The target is the small subunit of the NAD(P)H nitrite reductase from Ferrimonas, or possibly one domain of it. Its site is an exposed strand and the surface around it, met by a strand and a helix of an 86-residue minibinder. All structures and outcomes here come from computer modelling, so they are plausible predictions that no measurement has checked.

Target sequence: MSRYCTDWQDICALSELNPGEGVCALVQDQQLALFLLRSGQLFALDNHDPLGKANSVFRARVDEESRTLALEAAGQRRRYCLHSGRNLEQQEISLATFPVRVKNNRVQLALE

Starting binder: PLSLTFRKRGRRWVFILLFRPEPGEDEEEYDEFFDNIFALLDRLEAAAAAEGAEDEDAPTAEEVALMRKAVRKFKKLYEEYLKEQQ

The predicted pose of the binder on its target:
Amino acid sequence: MSRYCTDWQDICALSELNPGEGVCALVQDQQLALFLLRSGQLFALDNHDPLGKANSVFRARVDEESRTLALEAAGQRRRYCLHSGRNLEQQEISLATFPVRVKNNRVQLALE
Amino acid sequence: PLSLTFRKRGRRWVFILLFRPEPGEDEEEYDEFFDNIFALLDRLEAAAAAEGAEDEDAPTAEEVALMRKAVRKFKKLYEEYLKEQQ
Repeated sequence: MSRYCTDWQDICALSELNPGEGVCALVQDQQLALFLLRSGQLFALDNHDPLGKANSVFRARVDEESRTLALEAAGQRRRYCLHSGRNLEQQEISLATFPVRVKNNRVQLALE
Repeated sequence: PLSLTFRKRGRRWVFILLFRPEPGEDEEEYDEFFDNIFALLDRLEAAAAAEGAEDEDAPTAEEVALMRKAVRKFKKLYEEYLKEQQ
């Protein structure tokens, strides 16, 4: 018997995501940034950028080789790891990350 | 484009909005989209408040209130995106 039961929520068809670009999703009251890489990997992060104090993570540029996000605003650059959510410049700052998968061409998310 | 999914999953209603911005999209279509969502939420709120409401498959008034709050926050995100496109 599993100690945790992860409830996967069907979010959208995979075709609604553009590889290399972010999409903003609101699932119940949780606002998320979703990124589909050209490799087929999928990531979900909190859409709120704590350093920019804005709900803007979905607009980040994706660097697929380093698996990082870059946000540029007011001449400042902020970078976050896609996998861990950790800010590369200020290591104590991070974005929440969420399990996400593709099953039967559907994007599914686990909120816990 | 904007999309909405609204469905029952188990004993809870699931509300999902998806925003994938594209240049040149028609602002009037987005305004109508949000107007239609708020009209739906108004109808759901009225149904949840009706005396004798016993439909366990319908969202509760508390669930509708949470959905409305979330949609308002999402609309503000869209409005902020529009301002940055100027």

The binder's second strand pairs with the target through backbone hydrogen bonds, joining binder Phe15, Leu17 and Phe19 to target Gln28, Leu26 and Cys24. Its second helix runs from target Leu26 toward Arg59. Each variant makes a few swaps in the working design, the best binder so far, and only a superior variant replaces it.

The first variant puts leucine in place of Arg9, glutamine in place of Leu18 and leucine in place of Arg20. Arg9 hydrogen-bonds to target Trp8, Leu18 rests on target Cys12, Glu16, Val23 and Ala25, and Arg20 bonds to target Glu16 and Asn18. The result is far inferior by the score. No reliable pose emerges, perhaps because hydrogen bonds are removed while a polar group enters a largely nonpolar patch.

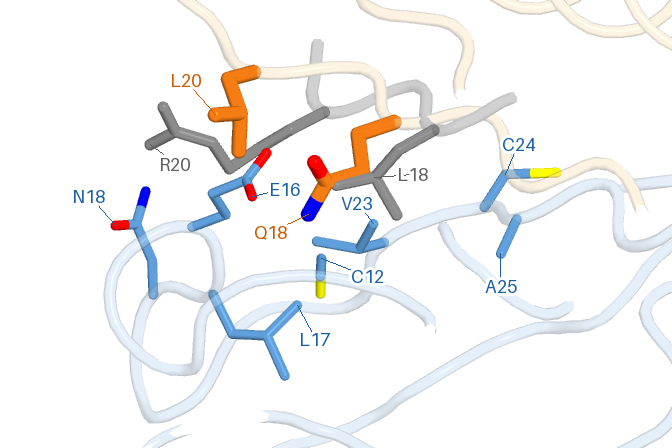
Glutamine in place of Leu18 and leucine in place of Arg20 are overlaid on the earlier pose, with old side chains gray, new ones orange and target residues, including Cys12, Glu16 and Val23, blue. Throughout, dashed lines are the polar contacts of just the one model drawn; only those that persist from model to model count as bonds in the text.

Next come glycine in place of Leu18, lysine in place of Arg20 and proline in place of Glu84. The first two positions touch target Glu16 and Val23, while Glu84 forms a salt bridge with target Arg59. By the score, this is far inferior. Its placement is uncertain; glycine offers no side chain for packing and proline disrupts helices, so either could contribute.

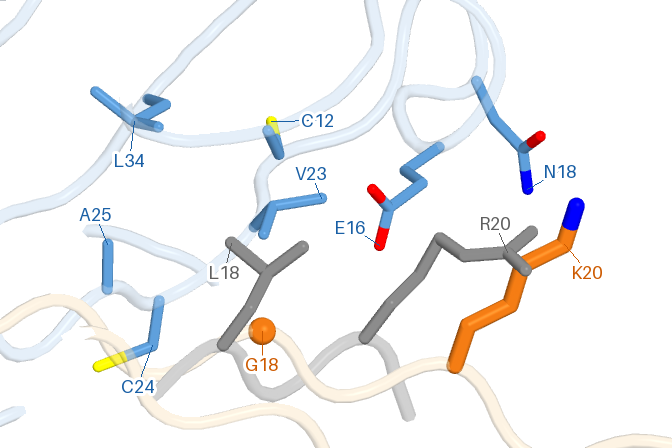
Lysine in place of Arg20 and glycine in place of Leu18 are overlaid on the earlier pose near target Glu16 and Val23.

Another variant has isoleucine in place of Leu17, which pairs with target Leu26, and methionine in place of Phe74, which covers target Cys24 and Leu26. It proves superior by the score and becomes the working design. Both new side chains lie against target Leu26, and the backbone pairing survives. Isoleucine's preference for strands may help, though the two swaps cannot be judged separately.

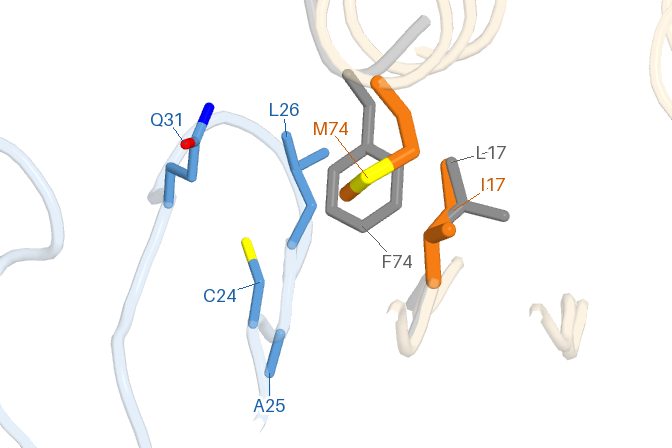
Isoleucine in place of Leu17 and methionine in place of Phe74 appear with target Cys24 and Leu26.

Arginine in place of Phe19 comes with aspartate in place of Glu84. The ring lies against target Cys24 and Phe58, and the glutamate pairs with target Arg59. This variant is far inferior by the score. The complex cannot be modelled reliably, plausibly because a charge is costly to bury between nonpolar side chains.

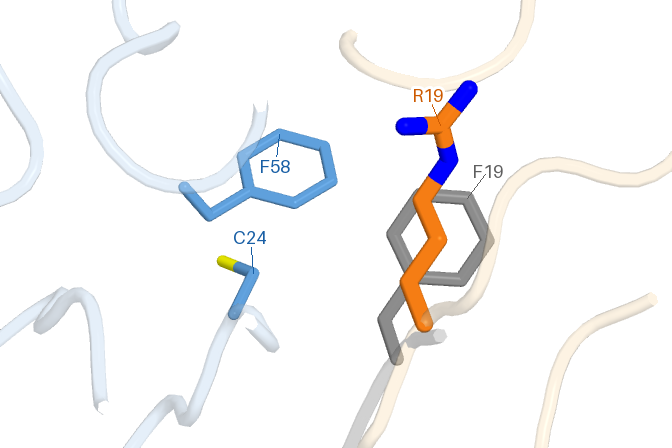
Arginine in place of Phe19 is shown with target Cys24 and Phe58.

Now consider phenylalanine in place of Leu18, valine in place of Ala70 and threonine in place of Tyr81. Leu18 contacts target Cys12, Glu16 and Ala25, Ala70 meets target Leu26, and Tyr81 grazes target Arg59. The score marks the combination as far inferior. With no trustworthy pose, the contacts cannot tell which swap is responsible.

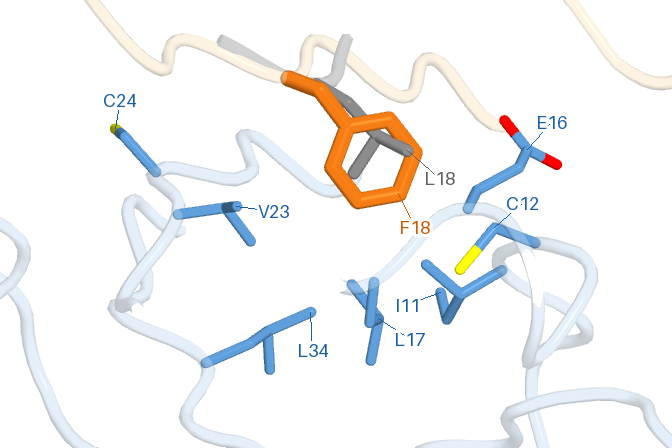
Phenylalanine in place of Leu18 appears near target Cys12, Glu16 and Val23.

On the first strand, threonine in place of Ser3 accompanies serine in place of Arg9. Ser3 only brushes target Glu16, whereas Arg9 now has a salt bridge to target Asp7 and hydrogen bonds to target Trp8 and Gln9. The pair is superior by the score, and both swaps stay. Thr3 remains peripheral and Ser9 has no consistent partner, so the local contacts do not explain the gain. Elsewhere, binder Trp13 regains a backbone bond to target Gln28, and binder Arg20 bridges to target Glu21.

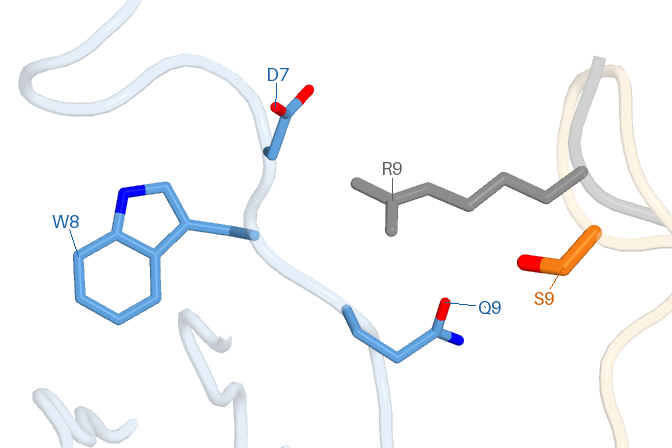
Serine in place of Arg9 is drawn with target Asp7, Trp8 and Gln9.

The next variant carries valine in place of Arg7, glycine in place of Ala70 and arginine in place of Leu77. Arg7 sits near the like charge of target Arg106, Ala70 touches target Leu26 and Asp29, and Leu77 meets target Asn55. It comes out far inferior by the score. No dependable pose is found. Glycine may loosen the helix, and arginine may be hard to accommodate where leucine was packed.

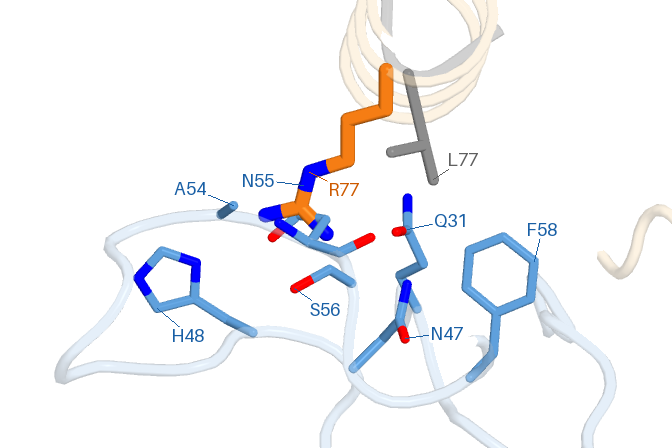
Arginine in place of Leu77 is overlaid on the earlier pose near target Gln31, Asn55 and Phe58.

Three aromatic positions change together, with tyrosine in place of Phe15, arginine in place of Phe19 and phenylalanine in place of Tyr81. Phe15 pairs with target Gln28, Phe19 covers target Cys24 and Phe58, and Tyr81 skims target Arg59. By the score, the variant is far inferior. Its binding mode is unresolved, and suspicion falls on Arg19, now shared by two poor variants.

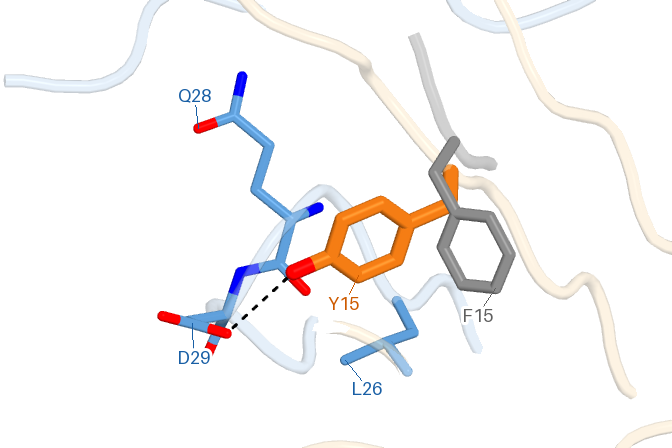
Tyrosine in place of Phe15 is shown beside target Leu26, Gln28 and Asp29.

The helices receive lysine in place of Glu29, serine in place of Leu66 and methionine in place of Leu77. Glu29 has no regular target partner, Leu66 leans on target Asp29, and Leu77 on target Asn55. This set is superior by the score and is carried forward. Ser66 hydrogen-bonds to target Asp29, Met77 reaches target Cys24, Asn55 and Phe58, and Lys29 stays unengaged. A hydroxyl probably suits the carboxylate better than leucine does, and flexible methionine may fit the uneven surface more closely.

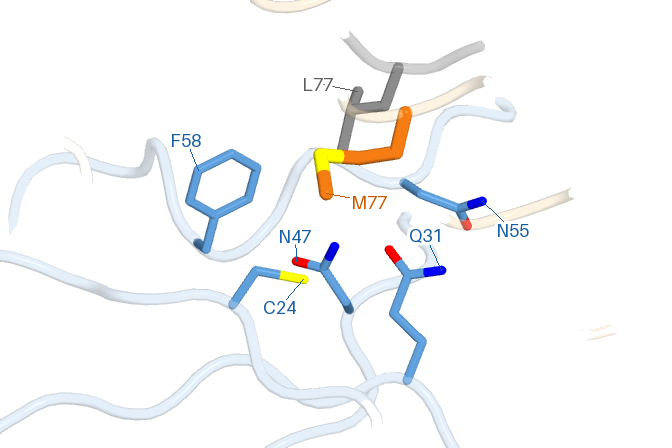
Methionine in place of Leu77 appears with target Cys24, Asn55 and Phe58.

Valine in place of Pro21 is then combined with lysine in place of Met77. Both old residues touch target Phe58, and the methionine also meets target Cys24 and Asn55. The outcome is far inferior by the score. The pose is unreliable. As with arginine earlier, a charge at binder position 77 may be unwelcome, though losing proline could also slacken the loop.

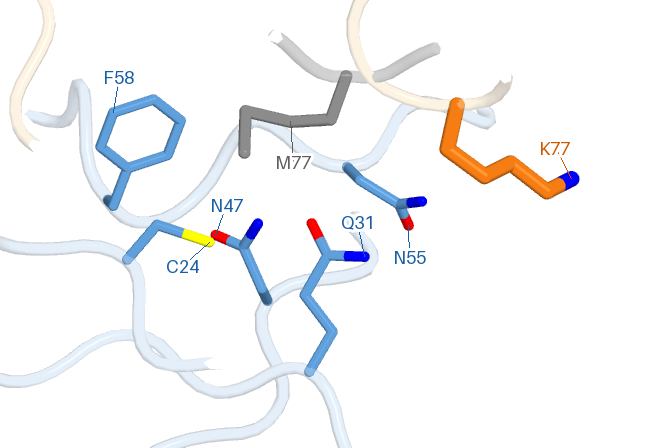
Lysine in place of Met77 is drawn among target Cys24, Asn55 and Phe58.

Take valine in place of Arg12, leucine in place of Phe19 and methionine in place of Val71. Arg12 lightly contacts target Asp7, Gln9 and Gln28, Phe19 pairs with target Cys24 and rests on Phe58, and Val71 grazes target Leu26. The score rates this far inferior. Leu19 keeps both contacts and the other two positions stay marginal, but hydrogen bonds to target Glu16 and Asp29 disappear elsewhere. Leucine may be an incomplete substitute for the ring, although the cause is not isolated.

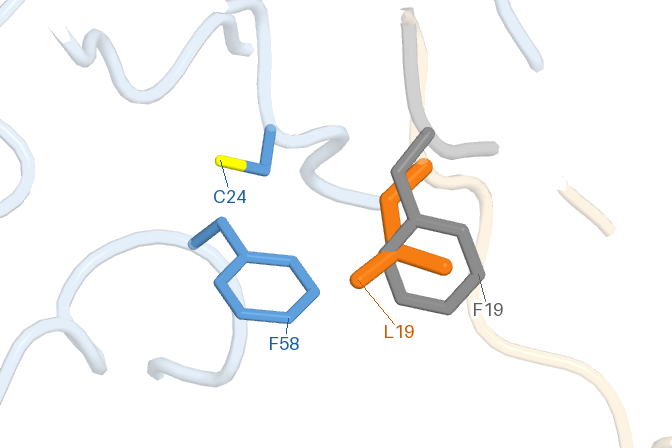
Leucine in place of Phe19 is shown with target Cys24 and Phe58.

The second strand takes glutamine in place of Ile17, asparagine in place of Phe19 and histidine in place of Arg20. Ile17 lies on target Leu26, Phe19 on target Phe58, and Arg20 on target Glu16 and Val23. This version is far inferior by the score. It has no well-defined pose, suggesting that strand pairing needs support from nonpolar side chains.

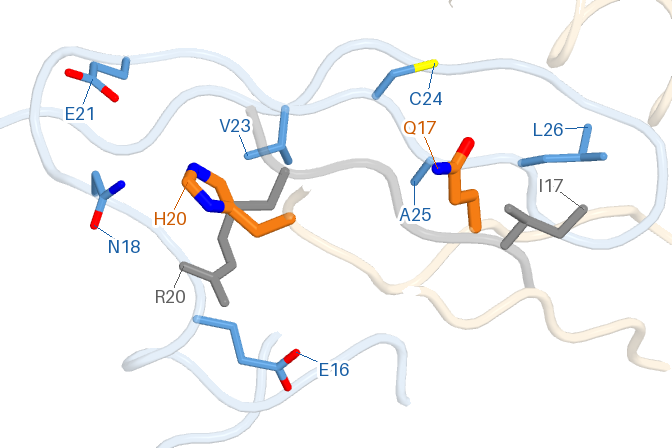
Histidine in place of Arg20 and glutamine in place of Ile17 are overlaid on the earlier pose near target Glu16, Val23 and Leu26.

Another combination is lysine in place of Arg20, asparagine in place of Lys73 and aspartate in place of Glu84. Arg20 bonds to the backbone of target Glu16, Lys73 brushes target Gln31 and Asn55, and Glu84 pairs with target Arg59. Superior by the score, it becomes the working design. Lys20 rests on target Glu16 and Val23 without that bond, Asn73 stays marginal, and Asp84 adds packing to its salt bridge, which may help. Lys20 and Asp84 each appeared in a poor variant earlier, where their companions were probably at fault.

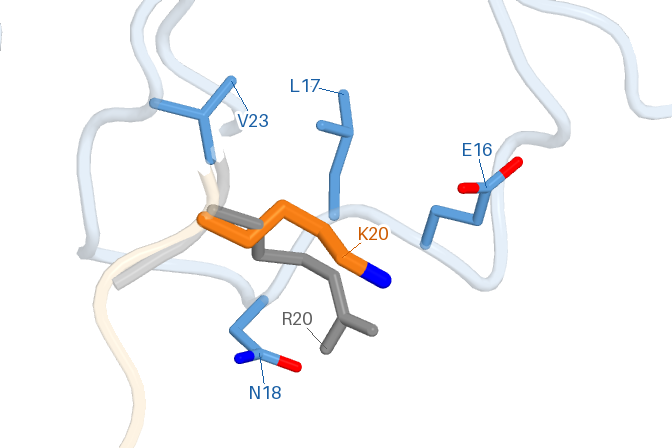
Lysine in place of Arg20 appears beside target Glu16, Asn18 and Val23.

Histidine in place of Trp13 comes with tyrosine in place of Asn73. Trp13 bonds through its backbone to target Gln28, and Asn73 just reaches target Gln31 and Asn55. By the score, the pair is far inferior. His13 keeps the bond and Tyr73 settles on target Asn55, but binder Met74 and Met77 both leave target Cys24. The bulky ring may shift the helix.

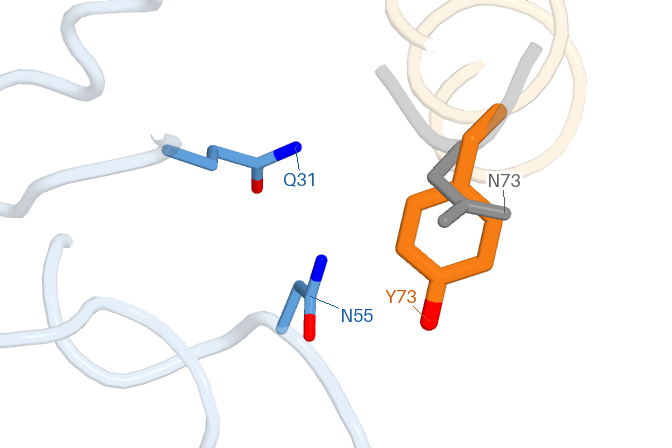
Tyrosine in place of Asn73 is drawn with target Gln31 and Asn55.

The following variant has methionine in place of Phe15, glutamate in place of Ile17 and phenylalanine in place of Leu18. Phe15 contacts target Gln28, Ile17 target Leu26, and Leu18 target Cys12 and Ala25. It is far inferior by the score. No credible complex results; a carboxylate facing the nonpolar target Leu26 is one likely cause.

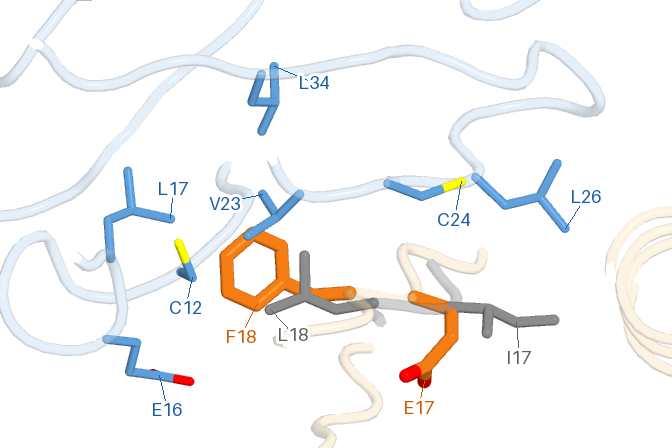
Phenylalanine in place of Leu18 and glutamate in place of Ile17 appear with target Cys12, Val23 and Leu26.

Isoleucine in place of Val14 joins phenylalanine in place of Leu18 and valine in place of Leu82. Val14 touches target Gln9, Leu18 sits on target Cys12 and Ala25, and Leu82 has no lasting target contact. The score finds this superior, and all three swaps are kept. Phe18 spans target Cys12, Glu16 and Val23, Ile14 stays on target Gln9, and binder Arg7 and Ser9 gain hydrogen bonds to that glutamine. The ring may cover its patch better, and its two earlier setbacks probably reflect the accompanying swaps.

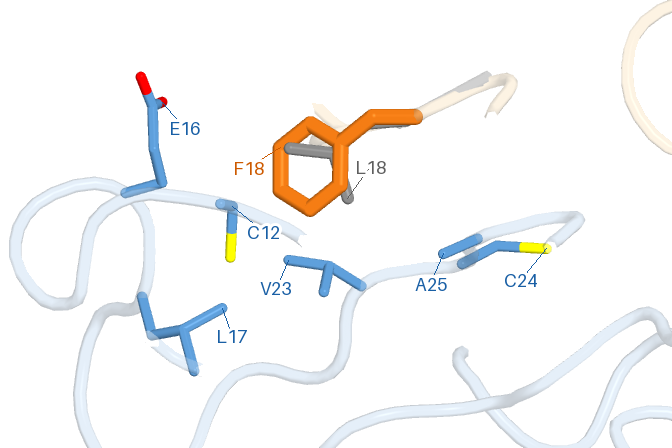
Phenylalanine in place of Leu18 is shown among target Cys12, Glu16, Val23 and Ala25.

Next, valine in place of Phe18 accompanies tyrosine in place of Ser66. Phe18 covers target Cys12, Glu16 and Val23, and Ser66 bonds to target Asp29. The variant is inferior by the score. Val18 only skims its patch, and Tyr66 touches target Asp29 without the hydrogen bond. Valine seems too short, and tyrosine too long to position its hydroxyl.

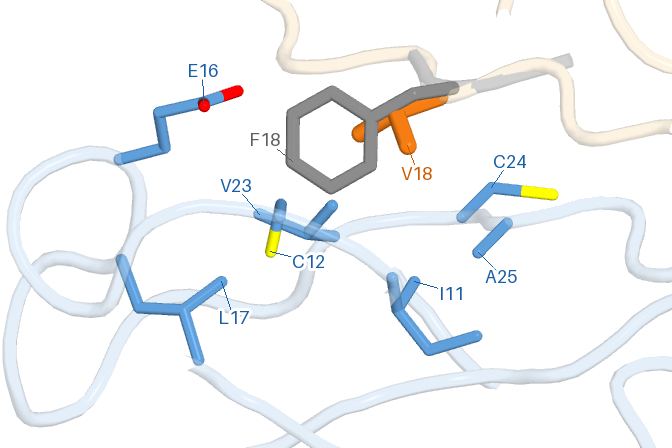
Valine in place of Phe18 appears near target Cys12, Val23 and Ala25.

Glutamine in place of Arg12 is paired with aspartate in place of Glu80. Arg12 by now bridges to target Asp7, rests on target Leu111 and bonds to the backbone of target Glu112, while Glu80 grazes target Arg59. By the score, this is inferior. Both new residues make only glancing contact, and binder Arg7 and Ser9 lose their hydrogen bonds. Arginine's charge and reach may steady this end of the interface.

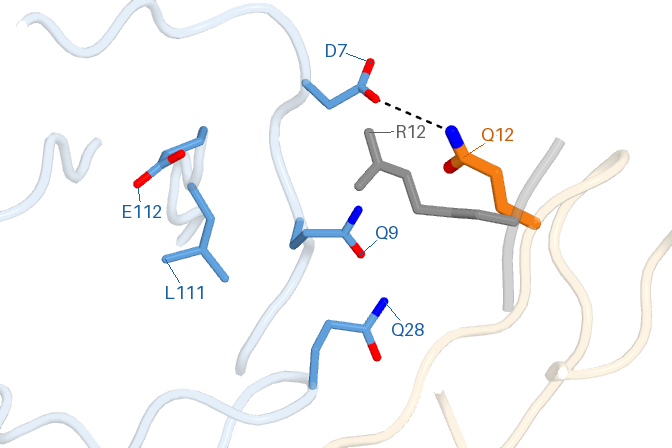
Glutamine in place of Arg12 is drawn with target Asp7, Leu111 and Glu112.

A further variant puts histidine in place of Arg12, histidine in place of Ile16 and tyrosine in place of Asp84. Arg12 and Asp84 form salt bridges with target Asp7 and Arg59, respectively, and Ile16 lies on target Ile11 and Val27. The result is far inferior by the score. His16 gains hydrogen bonds to target Gln9 and Asp10 but leaves Ile11, His12 disengages, and Tyr84 merely leans on target Arg59. The new bonds apparently cannot repay the lost charge pairs and packing.

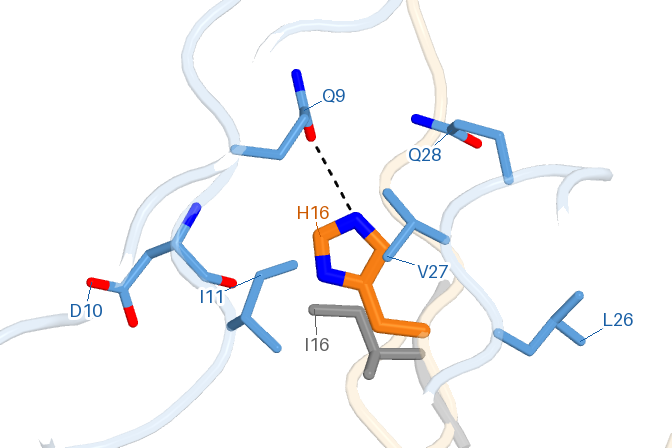
Histidine in place of Ile16 is shown with target Gln9, Asp10, Ile11 and Val27.

The best design overall is the working design that gained Ile14, Phe18 and Val82. It also carries Thr3, Ser9, Ile17, Lys20, Lys29, Ser66, Asn73, Met74, Met77 and Asp84. It is far superior to the start by the score, and its interface is predicted with confidence.

Final sequence: PLTLTFRKSGRRWIFIIFFKPEPGEDEEKYDEFFDNIFALLDRLEAAAAAEGAEDEDAPTAEEVASMRKAVRNMKKMYEEYVKDQQ

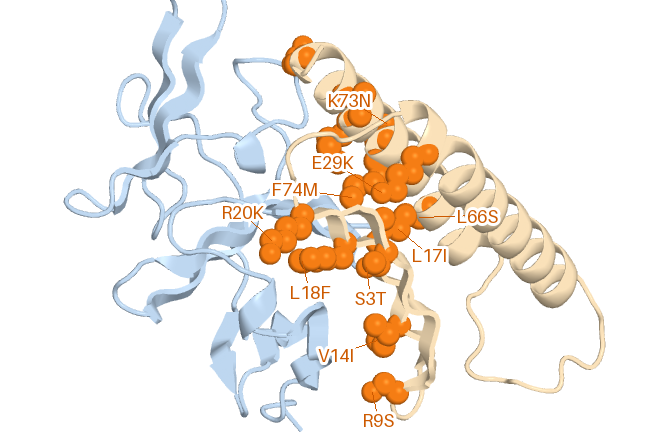
The whole final complex shows the target in pale blue and the binder in pale orange, with side chains that differ from the start as orange spheres.

The predictions favor a binder strand that pairs with target Cys24, Leu26 and Gln28 and has a nonpolar middle. On the binder, that means isoleucine at 16 and 17, a large side chain such as phenylalanine at 18 over target Cys12 and Val23, and phenylalanine at 19 against target Phe58. On the helix, they favor flexible nonpolar residues at 74 and 77, covering target Cys24 and its neighbors.

Polar partners are favored around the rim: binder Arg12 for target Asp7, a small hydroxyl at 66 for target Asp29, an acid at 84 for target Arg59, and a long basic side chain at 20 beside target Glu16. Because swaps always come in groups, each preference is an inference. Together, the predictions argue against charged or polar residues at binder positions 16 to 19, positive charge at 77, smaller side chains at 18 or 19, and giving up the salt bridges at either end.